A tyrosine, the only aromatic residue in the site, sat among arginines, threonines and small nonpolar side chains on the target, a bacterial four-helix bundle protein. The partner was a 71-residue minibinder.

Target sequence: MDILQEKAYAFALRIVRLSEYLNNEKKEFILSKKILDSGTNIGLLIEEGKQGENRPDFVQKYSVANKEAFKSNFLLRLLRDSKKVTRTQSASLLTDCEELQKLLITSLKTARKNE

Starting binder: MTDREVVKEVLRRAGLNPDDLSDEEFNELLAAYRRYRESGIPFPFAGVKEDTAGLSKSEAIRAILESFTPL

Backbone model:
Amino acid sequence: MDILQEKAYAFALRIVRLSEYLNNEKKEFILSKKILDSGTNIGLLIEEGKQGENRPDFVQKYSVANKEAFKSNFLLRLLRDSKKVTRTQSASLLTDCEELQKLLITSLKTARKNE
Amino acid sequence: MTDREVVKEVLRRAGLNPDDLSDEEFNELLAAYRRYRESGIPFPFAGVKEDTAGLSKSEAIRAILESFTPL
Repeated sequence: MDILQEKAYAFALRIVRLSEYLNNEKKEFILSKKILDSGTNIGLLIEEGKQGENRPDFVQKYSVANKEAFKSNFLLRLLRDSKKVTRTQSASLLTDCEELQKLLITSLKTARKNE
Repeated sequence: MTDREVVKEVLRRAGLNPDDLSDEEFNELLAAYRRYRESGIPFPFAGVKEDTAGLSKSEAIRAILESFTPL
């Protein structure tokens, strides 16, 4: 499993824990569902891209994964600024999310250059 | 840093003097930090000031306790 897959899976696990916290401790069910969906889709789409038949399929899946990562970043900042989580709680999640964004962007740049 | 030194630093960043806490208040924070440390996630001090800005002592302690719940 490559480093992007490992980090995306680790992030998904943390997002599951975040979703549980929001549901159980903050009674925030709507944003919890949104972040759970976007945060877990990053890794799912990376897995689909790895199984793709060709480079355009890989590029498409990674492009959508990157959009999910940007959506996750937005939702994490929204949760922080609406005080559903503290800045200290969200800081490392945002760092992990931004690392995934950078890795996906790099992978896409390489793939698109070779098109 | 020892666990106690971490808690004192967090309190200072929150604008609180650690010496102004009762033993009970301090020990509650210490226990919470020790549970947090088991997560393996490094505690990010940078957000403490913003998380506690403008809060009373009791509100600031509650915010710090919340921050010691690792996500």

All structures and effects on binding described here were predicted by computer, and none was measured in a laboratory.

That tyrosine, Tyr21, lay near the binder's C-terminal tail. The target also presented Thr86, in a loop, followed by a helix beginning with Arg87, Thr88 and Gln89. Each candidate was compared with the parent sequence, meaning the best design up to that point. Below, residues numbered 41 to 71 are the binder's, and all others are the target's.

## Candidate 1: position 67

The substitution was serine 67 to aspartate, in the binder's fourth helix, where the serine hydrogen-bonded to the target's Thr86 and Thr88. It was predicted to be strongly favorable for binding, and this became the parent sequence. Aspartate kept both bonds and added packing against Thr88. A short, charged acceptor probably suited the threonine hydroxyls better.

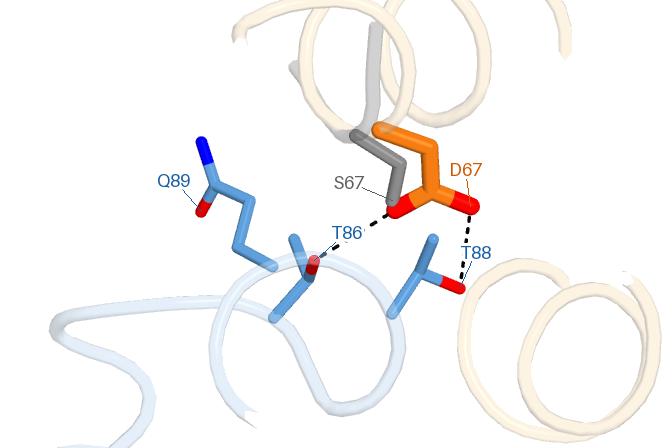
Serine 67 to aspartate beside Thr86, Thr88 and Gln89, with the old side chain gray, the new one orange and target residues blue. These views use one predicted model apiece and draw its polar contacts as dashes; the discussion ignores those that don't recur across predictions.

## Candidate 2: positions 44 and 51

This candidate combined proline 44 to aspartate with aspartate 51 to glutamate. The loop proline rested on Thr88 and Ala91. Asp51, in the third helix, packed against Thr86 and Arg87 and hydrogen-bonded to Thr88 and the backbone of Arg87 and Thr88. My read of the prediction was a large loss in affinity. Asp44 touched only Ala91, Glu51 held only Arg87, and Asp67 lost its bond to Thr88. Either substitution could have loosened the hold on that threonine.

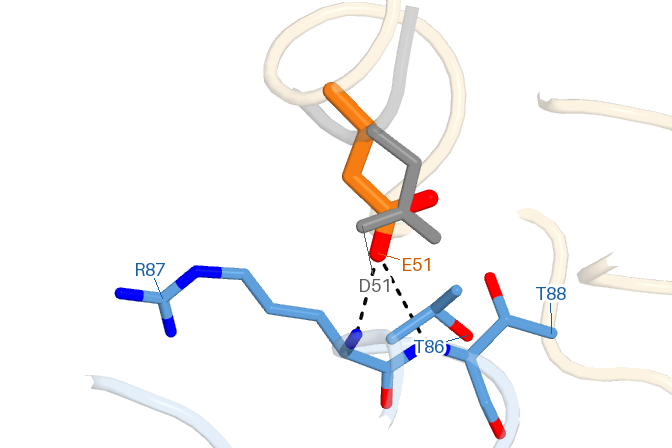
Aspartate 51 to glutamate, with the target's Thr86, Arg87 and Thr88.

## Candidate 3: position 45

Next came phenylalanine 45 to isoleucine, at a third-helix position with no steady target contact. The variant's predicted engagement faded sharply. Isoleucine made no steady contact either, but Pro44 left Ala91, and Glu50 lost its packing and salt bridge with Arg87. I suspect the ring had supported this stretch of the binder from within.

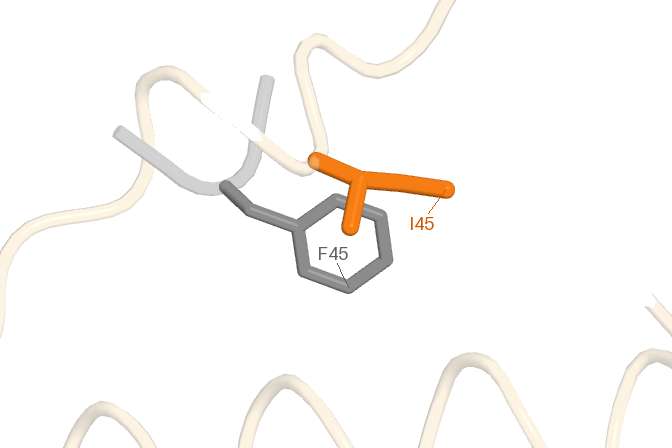
Phenylalanine 45 to isoleucine, with no target residue close enough to draw.

## Candidate 4: position 67

Aspartate 67 to glutamate lengthened the side chain that bonded to Thr86 and Thr88. It yielded a far looser binder in the prediction. The model could not place the complex reliably, so I can only infer that the extra methylene overshot the threonines.

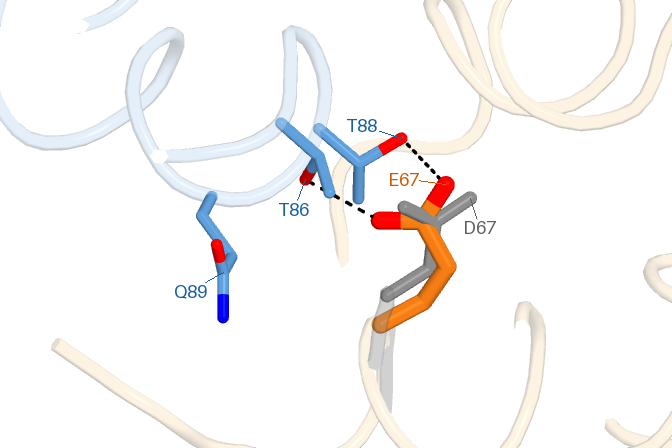
Aspartate 67 to glutamate, with the target's Thr86, Thr88 and Gln89.

## Candidate 5: positions 44 and 51

Proline 44 to serine accompanied aspartate 51 to glutamate, altering two residues that contacted Thr88. With both in the binder, predicted affinity fell steeply. Ser44 made a backbone hydrogen bond to Thr88, but Glu51 and Asp67 lost their bonds to it, and Glu50 stopped packing against Arg87. The glutamate, shared with candidate 2, was a suspect, though it had not been isolated.

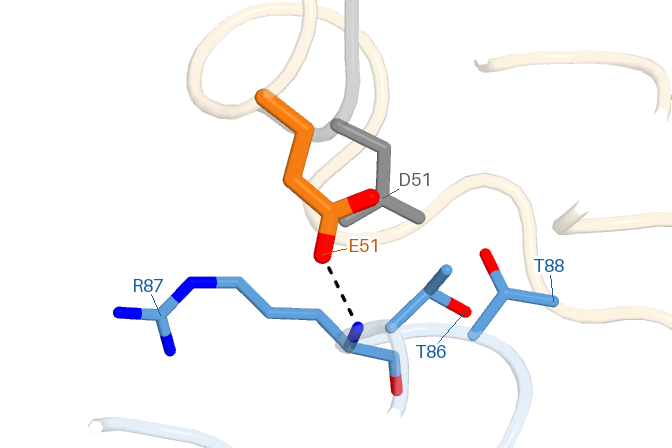
Aspartate 51 to glutamate, shown against Thr86, Arg87 and Thr88 of the target.

## Candidate 6: position 51

Aspartate 51 to tyrosine replaced the carboxylate that met the target's backbone at Arg87 and Thr88. This was computed to be very unfavorable for binding, and no dependable docking geometry emerged. The first turn of a helix exposes backbone NH groups that suit a small anion, and a bulky neutral ring was probably a poor substitute.

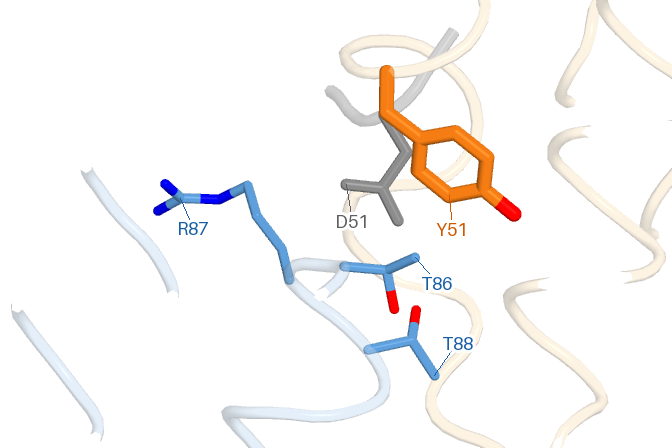
Aspartate 51 to tyrosine, with the target's Thr86, Arg87 and Thr88.

## Candidate 7: position 44

Proline 44 to alanine changed the loop residue lying on Thr88 and Ala91. I read the prediction as a gain in affinity, and the alanine was carried forward. It touched only Thr88, but the binder's Val48 gained a backbone hydrogen bond to that threonine. Removing the proline ring may have let the backbone settle more comfortably.

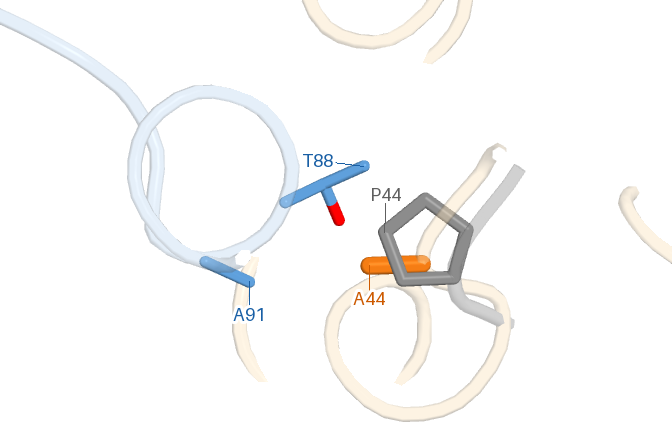
Proline 44 to alanine, with the target's Thr88 and Ala91.

## Candidate 8: position 50

Glutamate 50 to tryptophan replaced a third-helix residue that packed against Arg87 and formed a salt bridge with it. Modelled engagement weakened greatly. The indole merely grazed Thr88, so the binder had apparently given up both interactions with the arginine for little return.

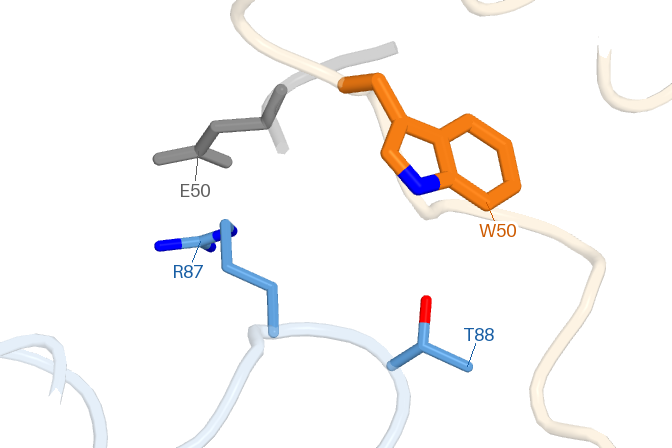
Glutamate 50 to tryptophan, with the target's Arg87 and Thr88.

## Candidate 9: positions 43 and 44

Phenylalanine 43 to glutamate came with alanine 44 to isoleucine, both at loop positions packing against Thr88. The pair yielded a much looser predicted binder. Glu43 found no steady partner, and Ile44 lay on Ser92 instead. Phe45 and Ala46 picked up Thr88, while Val48 lost its bond there and Asp51 lost Thr86. The loop seemed to have rearranged, though I could not assign that to either substitution.

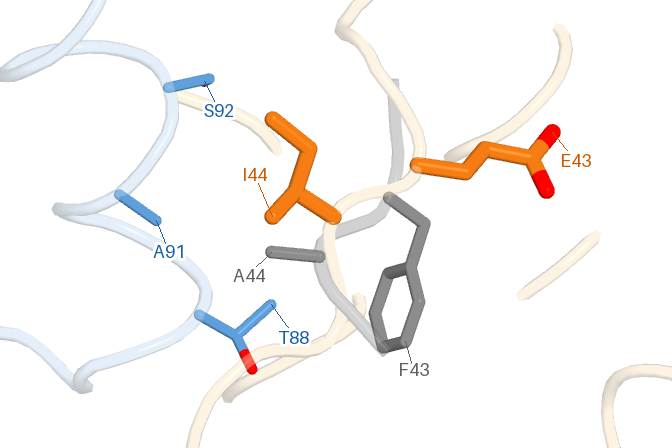
Phenylalanine 43 to glutamate and alanine 44 to isoleucine, with Thr88, Ala91 and Ser92.

## Candidate 10: position 67

Aspartate 67 to lysine reversed the charge facing Thr86 and Thr88. Predicted affinity dropped sharply, and the binder's placement was too uncertain to interpret. Since glutamate had also fared badly, length was the likeliest common problem, perhaps compounded here by a positive charge near Arg87.

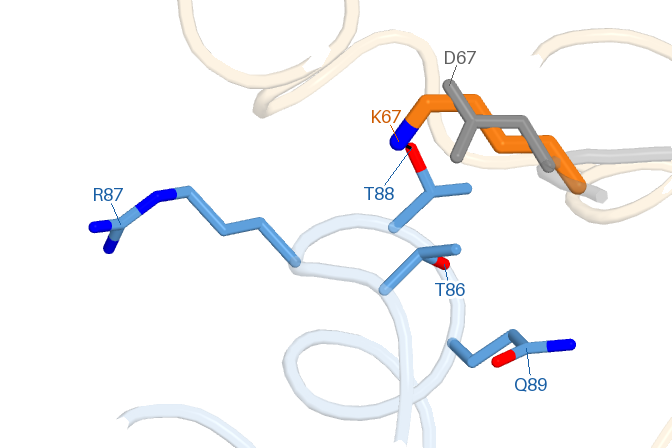
Aspartate 67 to lysine, with the target's Thr86, Arg87, Thr88 and Gln89.

## Candidate 11: positions 47 and 63

Glycine 47 to alanine was paired with alanine 63 to threonine. The glycine, in the third helix, only brushed Arg87 and Thr88, and Ala63, in the fourth, had no steady target contact. Together they were predicted to favor binding, and both entered the parent sequence. Ala47 packed against Arg87 and Thr88, Thr63 still had no steady contact, and Val48's backbone bond disappeared. The new methyl plausibly filled a gap and steadied the helix, but neither substitution was tested alone.

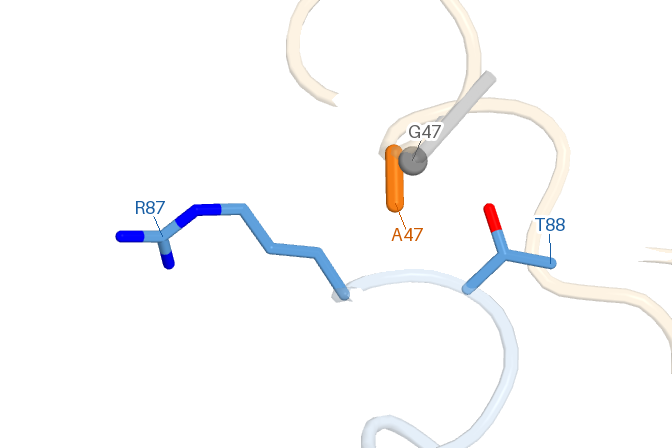
Glycine 47 to alanine, with the target's Arg87 and Thr88.

## Candidate 12: position 71

Leucine 71 to glutamine altered the binder's last residue, which packed against Tyr21, Val85 and Gln89 and made a backbone hydrogen bond to Arg14. My reading was a large predicted loss in affinity. Glutamine scarcely reached Tyr21 and Glu25, and the binder shifted, breaking the bonds from Asp51 to Thr86, Glu66 to Tyr21 and Thr69 to Gln89. The leucine had probably served as a hydrophobic anchor.

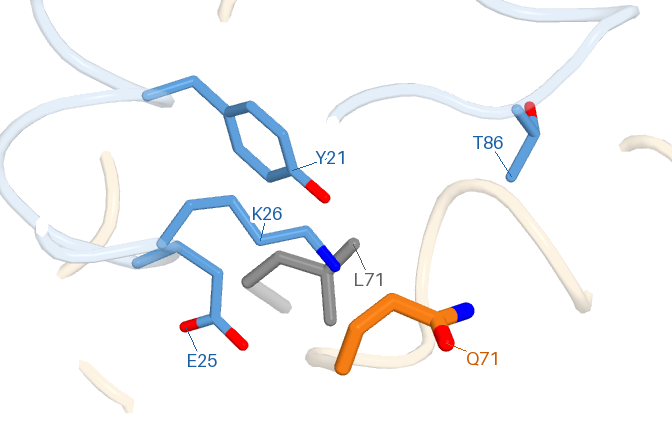
Leucine 71 to glutamine, with the old binder laid onto the new pose beside Tyr21, Glu25, Lys26 and Thr86.

## Candidate 13: positions 51 and 69

Aspartate 51 to glutamate was joined by threonine 69 to arginine. Asp51 bonded to both target threonines and the helix backbone, while Thr69, in the tail, lay on Tyr21 and made a backbone bond to Gln89. Computed engagement faded markedly. Arg69 kept those contacts and added a salt bridge to Glu25, but Glu51 retained only its hydrogen bond to the Arg87 backbone, along with its packing. Any benefit from the bridge was apparently outweighed.

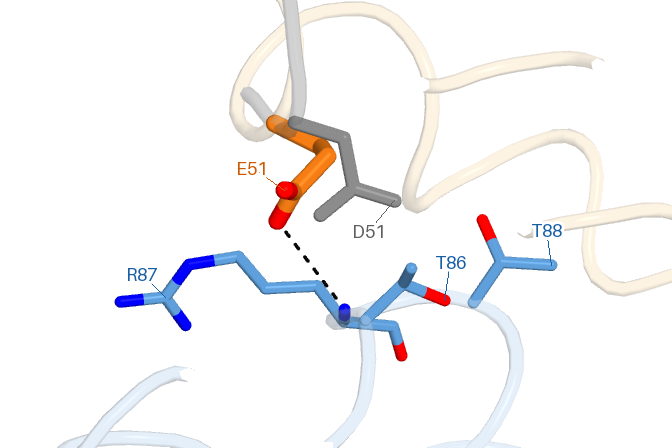
Aspartate 51 to glutamate, beside the target's Thr86, Arg87 and Thr88.

## Candidate 14: position 51

Here aspartate 51 to glutamate stood alone, facing Thr86, Arg87 and Thr88. It yielded a far looser binder in the model. Glutamate still bonded to both threonines, but lost the packing on Thr86 and the bond to the Thr88 backbone. That backbone bond was missing in every Glu51 variant, suggesting that only the shorter side chain fitted the helix end.

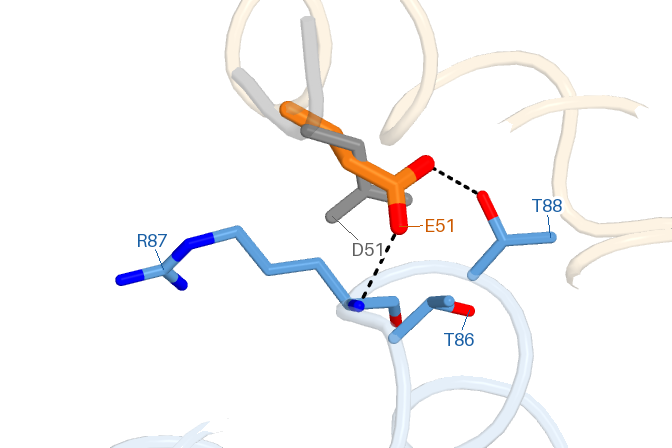
Aspartate 51 to glutamate, with Thr86, Arg87 and Thr88 drawn from the target.

## Candidate 15: positions 41 and 66

Isoleucine 41 to alanine was combined with glutamate 66 to leucine. The loop isoleucine packed against Arg14. Glu66, in the fourth helix, hydrogen-bonded to Tyr21, paired with Lys26, touched Thr86 and made a backbone bond to Gln89. Predicted affinity fell a long way. Ala41 lost Arg14, and Leu66 lost Tyr21 and Lys26, although Leu71 gained Leu93. Either loss could have been responsible.

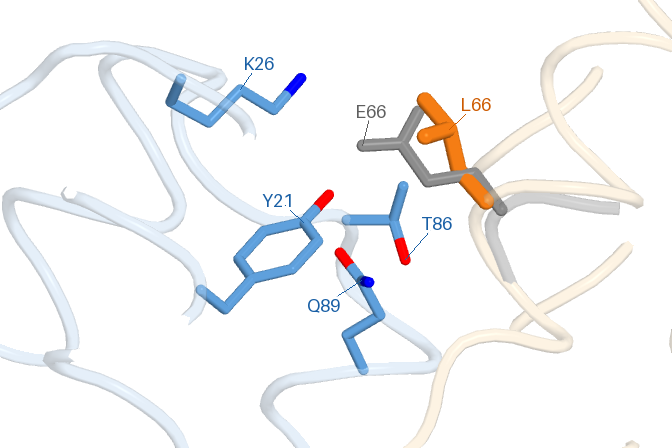
Glutamate 66 to leucine, with the target's Tyr21, Lys26, Thr86 and Gln89.

## Candidate 16: positions 50 and 71

Glutamate 50 to arginine and leucine 71 to phenylalanine changed Arg87's salt-bridge partner and the residue lying on Tyr21, Val85 and Gln89. The combination was predicted to be about neutral for binding and was not kept. Arg50 still packed against Arg87, despite their like charges. Phe71 retained the leucine's contacts and added Arg17, Leu18 and Leu93. Broader packing may have offset repulsion, or both changes may have mattered little.

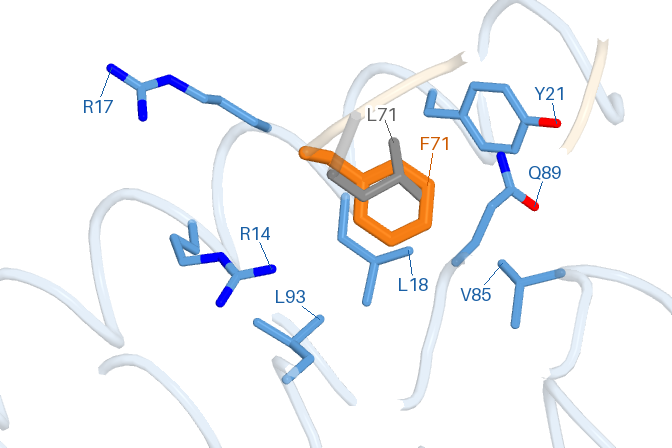
Leucine 71 to phenylalanine, with Arg14, Arg17, Leu18, Tyr21, Val85, Gln89 and Leu93.

## Candidate 17: position 66

Glutamate 66 to phenylalanine replaced the side chain that reached Tyr21, Lys26 and Thr86. I read this as another large loss in computed affinity. Only the backbone bond to Gln89 survived. Like leucine, the ring could offer the tyrosine hydroxyl and lysine amine no carboxylate, which probably explained the cost.

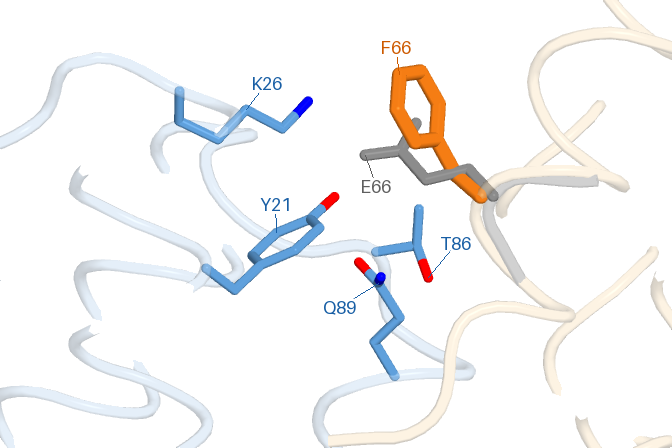
Glutamate 66 to phenylalanine, with the target's Tyr21, Lys26, Thr86 and Gln89.

## Candidate 18: position 41

Isoleucine 41 to valine shortened the side chain resting on Arg14. Predicted engagement remained about steady, and the parent sequence stayed. Valine only skimmed Arg14 and Ser92, while the binder's Pro42 gained packing against Ser92. The arginine contact seemed modest or replaceable.

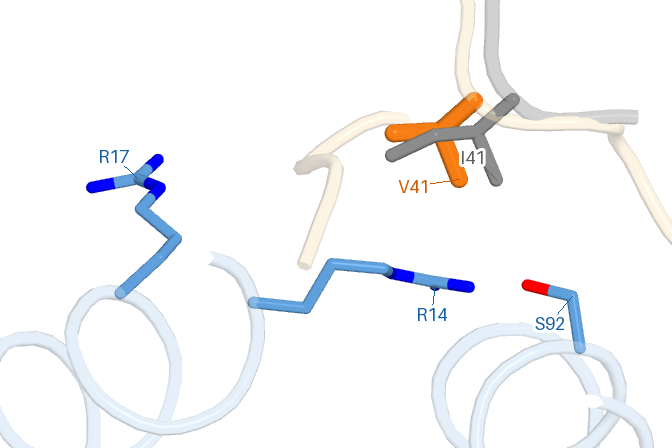
Isoleucine 41 to valine, with the target's Arg14, Arg17 and Ser92.

## What the target wanted

The best design was candidate 11, carrying serine 67 to aspartate, proline 44 to alanine, glycine 47 to alanine and alanine 63 to threonine. Its modelled interface was confident, and its predicted binding was far better than the starting binder's.

Final binder: MTDREVVKEVLRRAGLNPDDLSDEEFNELLAAYRRYRESGIPFAFAAVKEDTAGLSKSEAIRTILEDFTPL

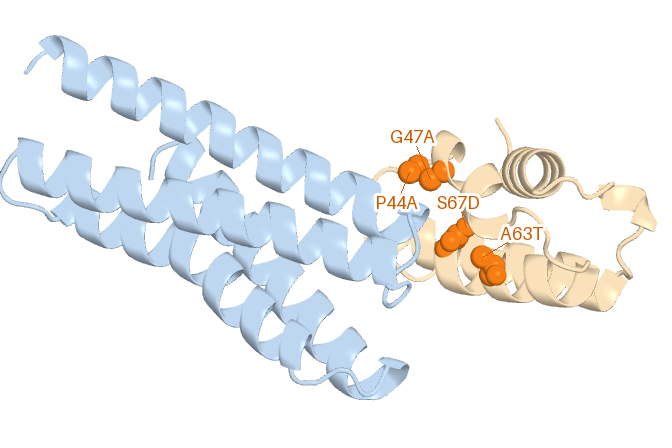
The final complex, with the target pale blue, the binder pale orange and side chains that differ from the start as orange spheres.

The predictions favored short carboxylates at binder positions 51 and 67, gripping the target's Thr86 and Thr88, with Asp51 also meeting the helix backbone. Even glutamate appeared too long at either position. Around them, they favored alanine at 44 and, less certainly, at 47, with Phe45 retained as probable internal support. Near the target's Tyr21, they favored glutamate at 66, which also reached Lys26, and a sizeable hydrophobe at 71. Glu50 suited Arg87, though its charge was not shown to be essential, and position 41 tolerated valine. The changes to avoid, by these predictions, were longer side chains at 51 or 67, tryptophan at 50, a nonpolar residue at 66 and a polar one at 71.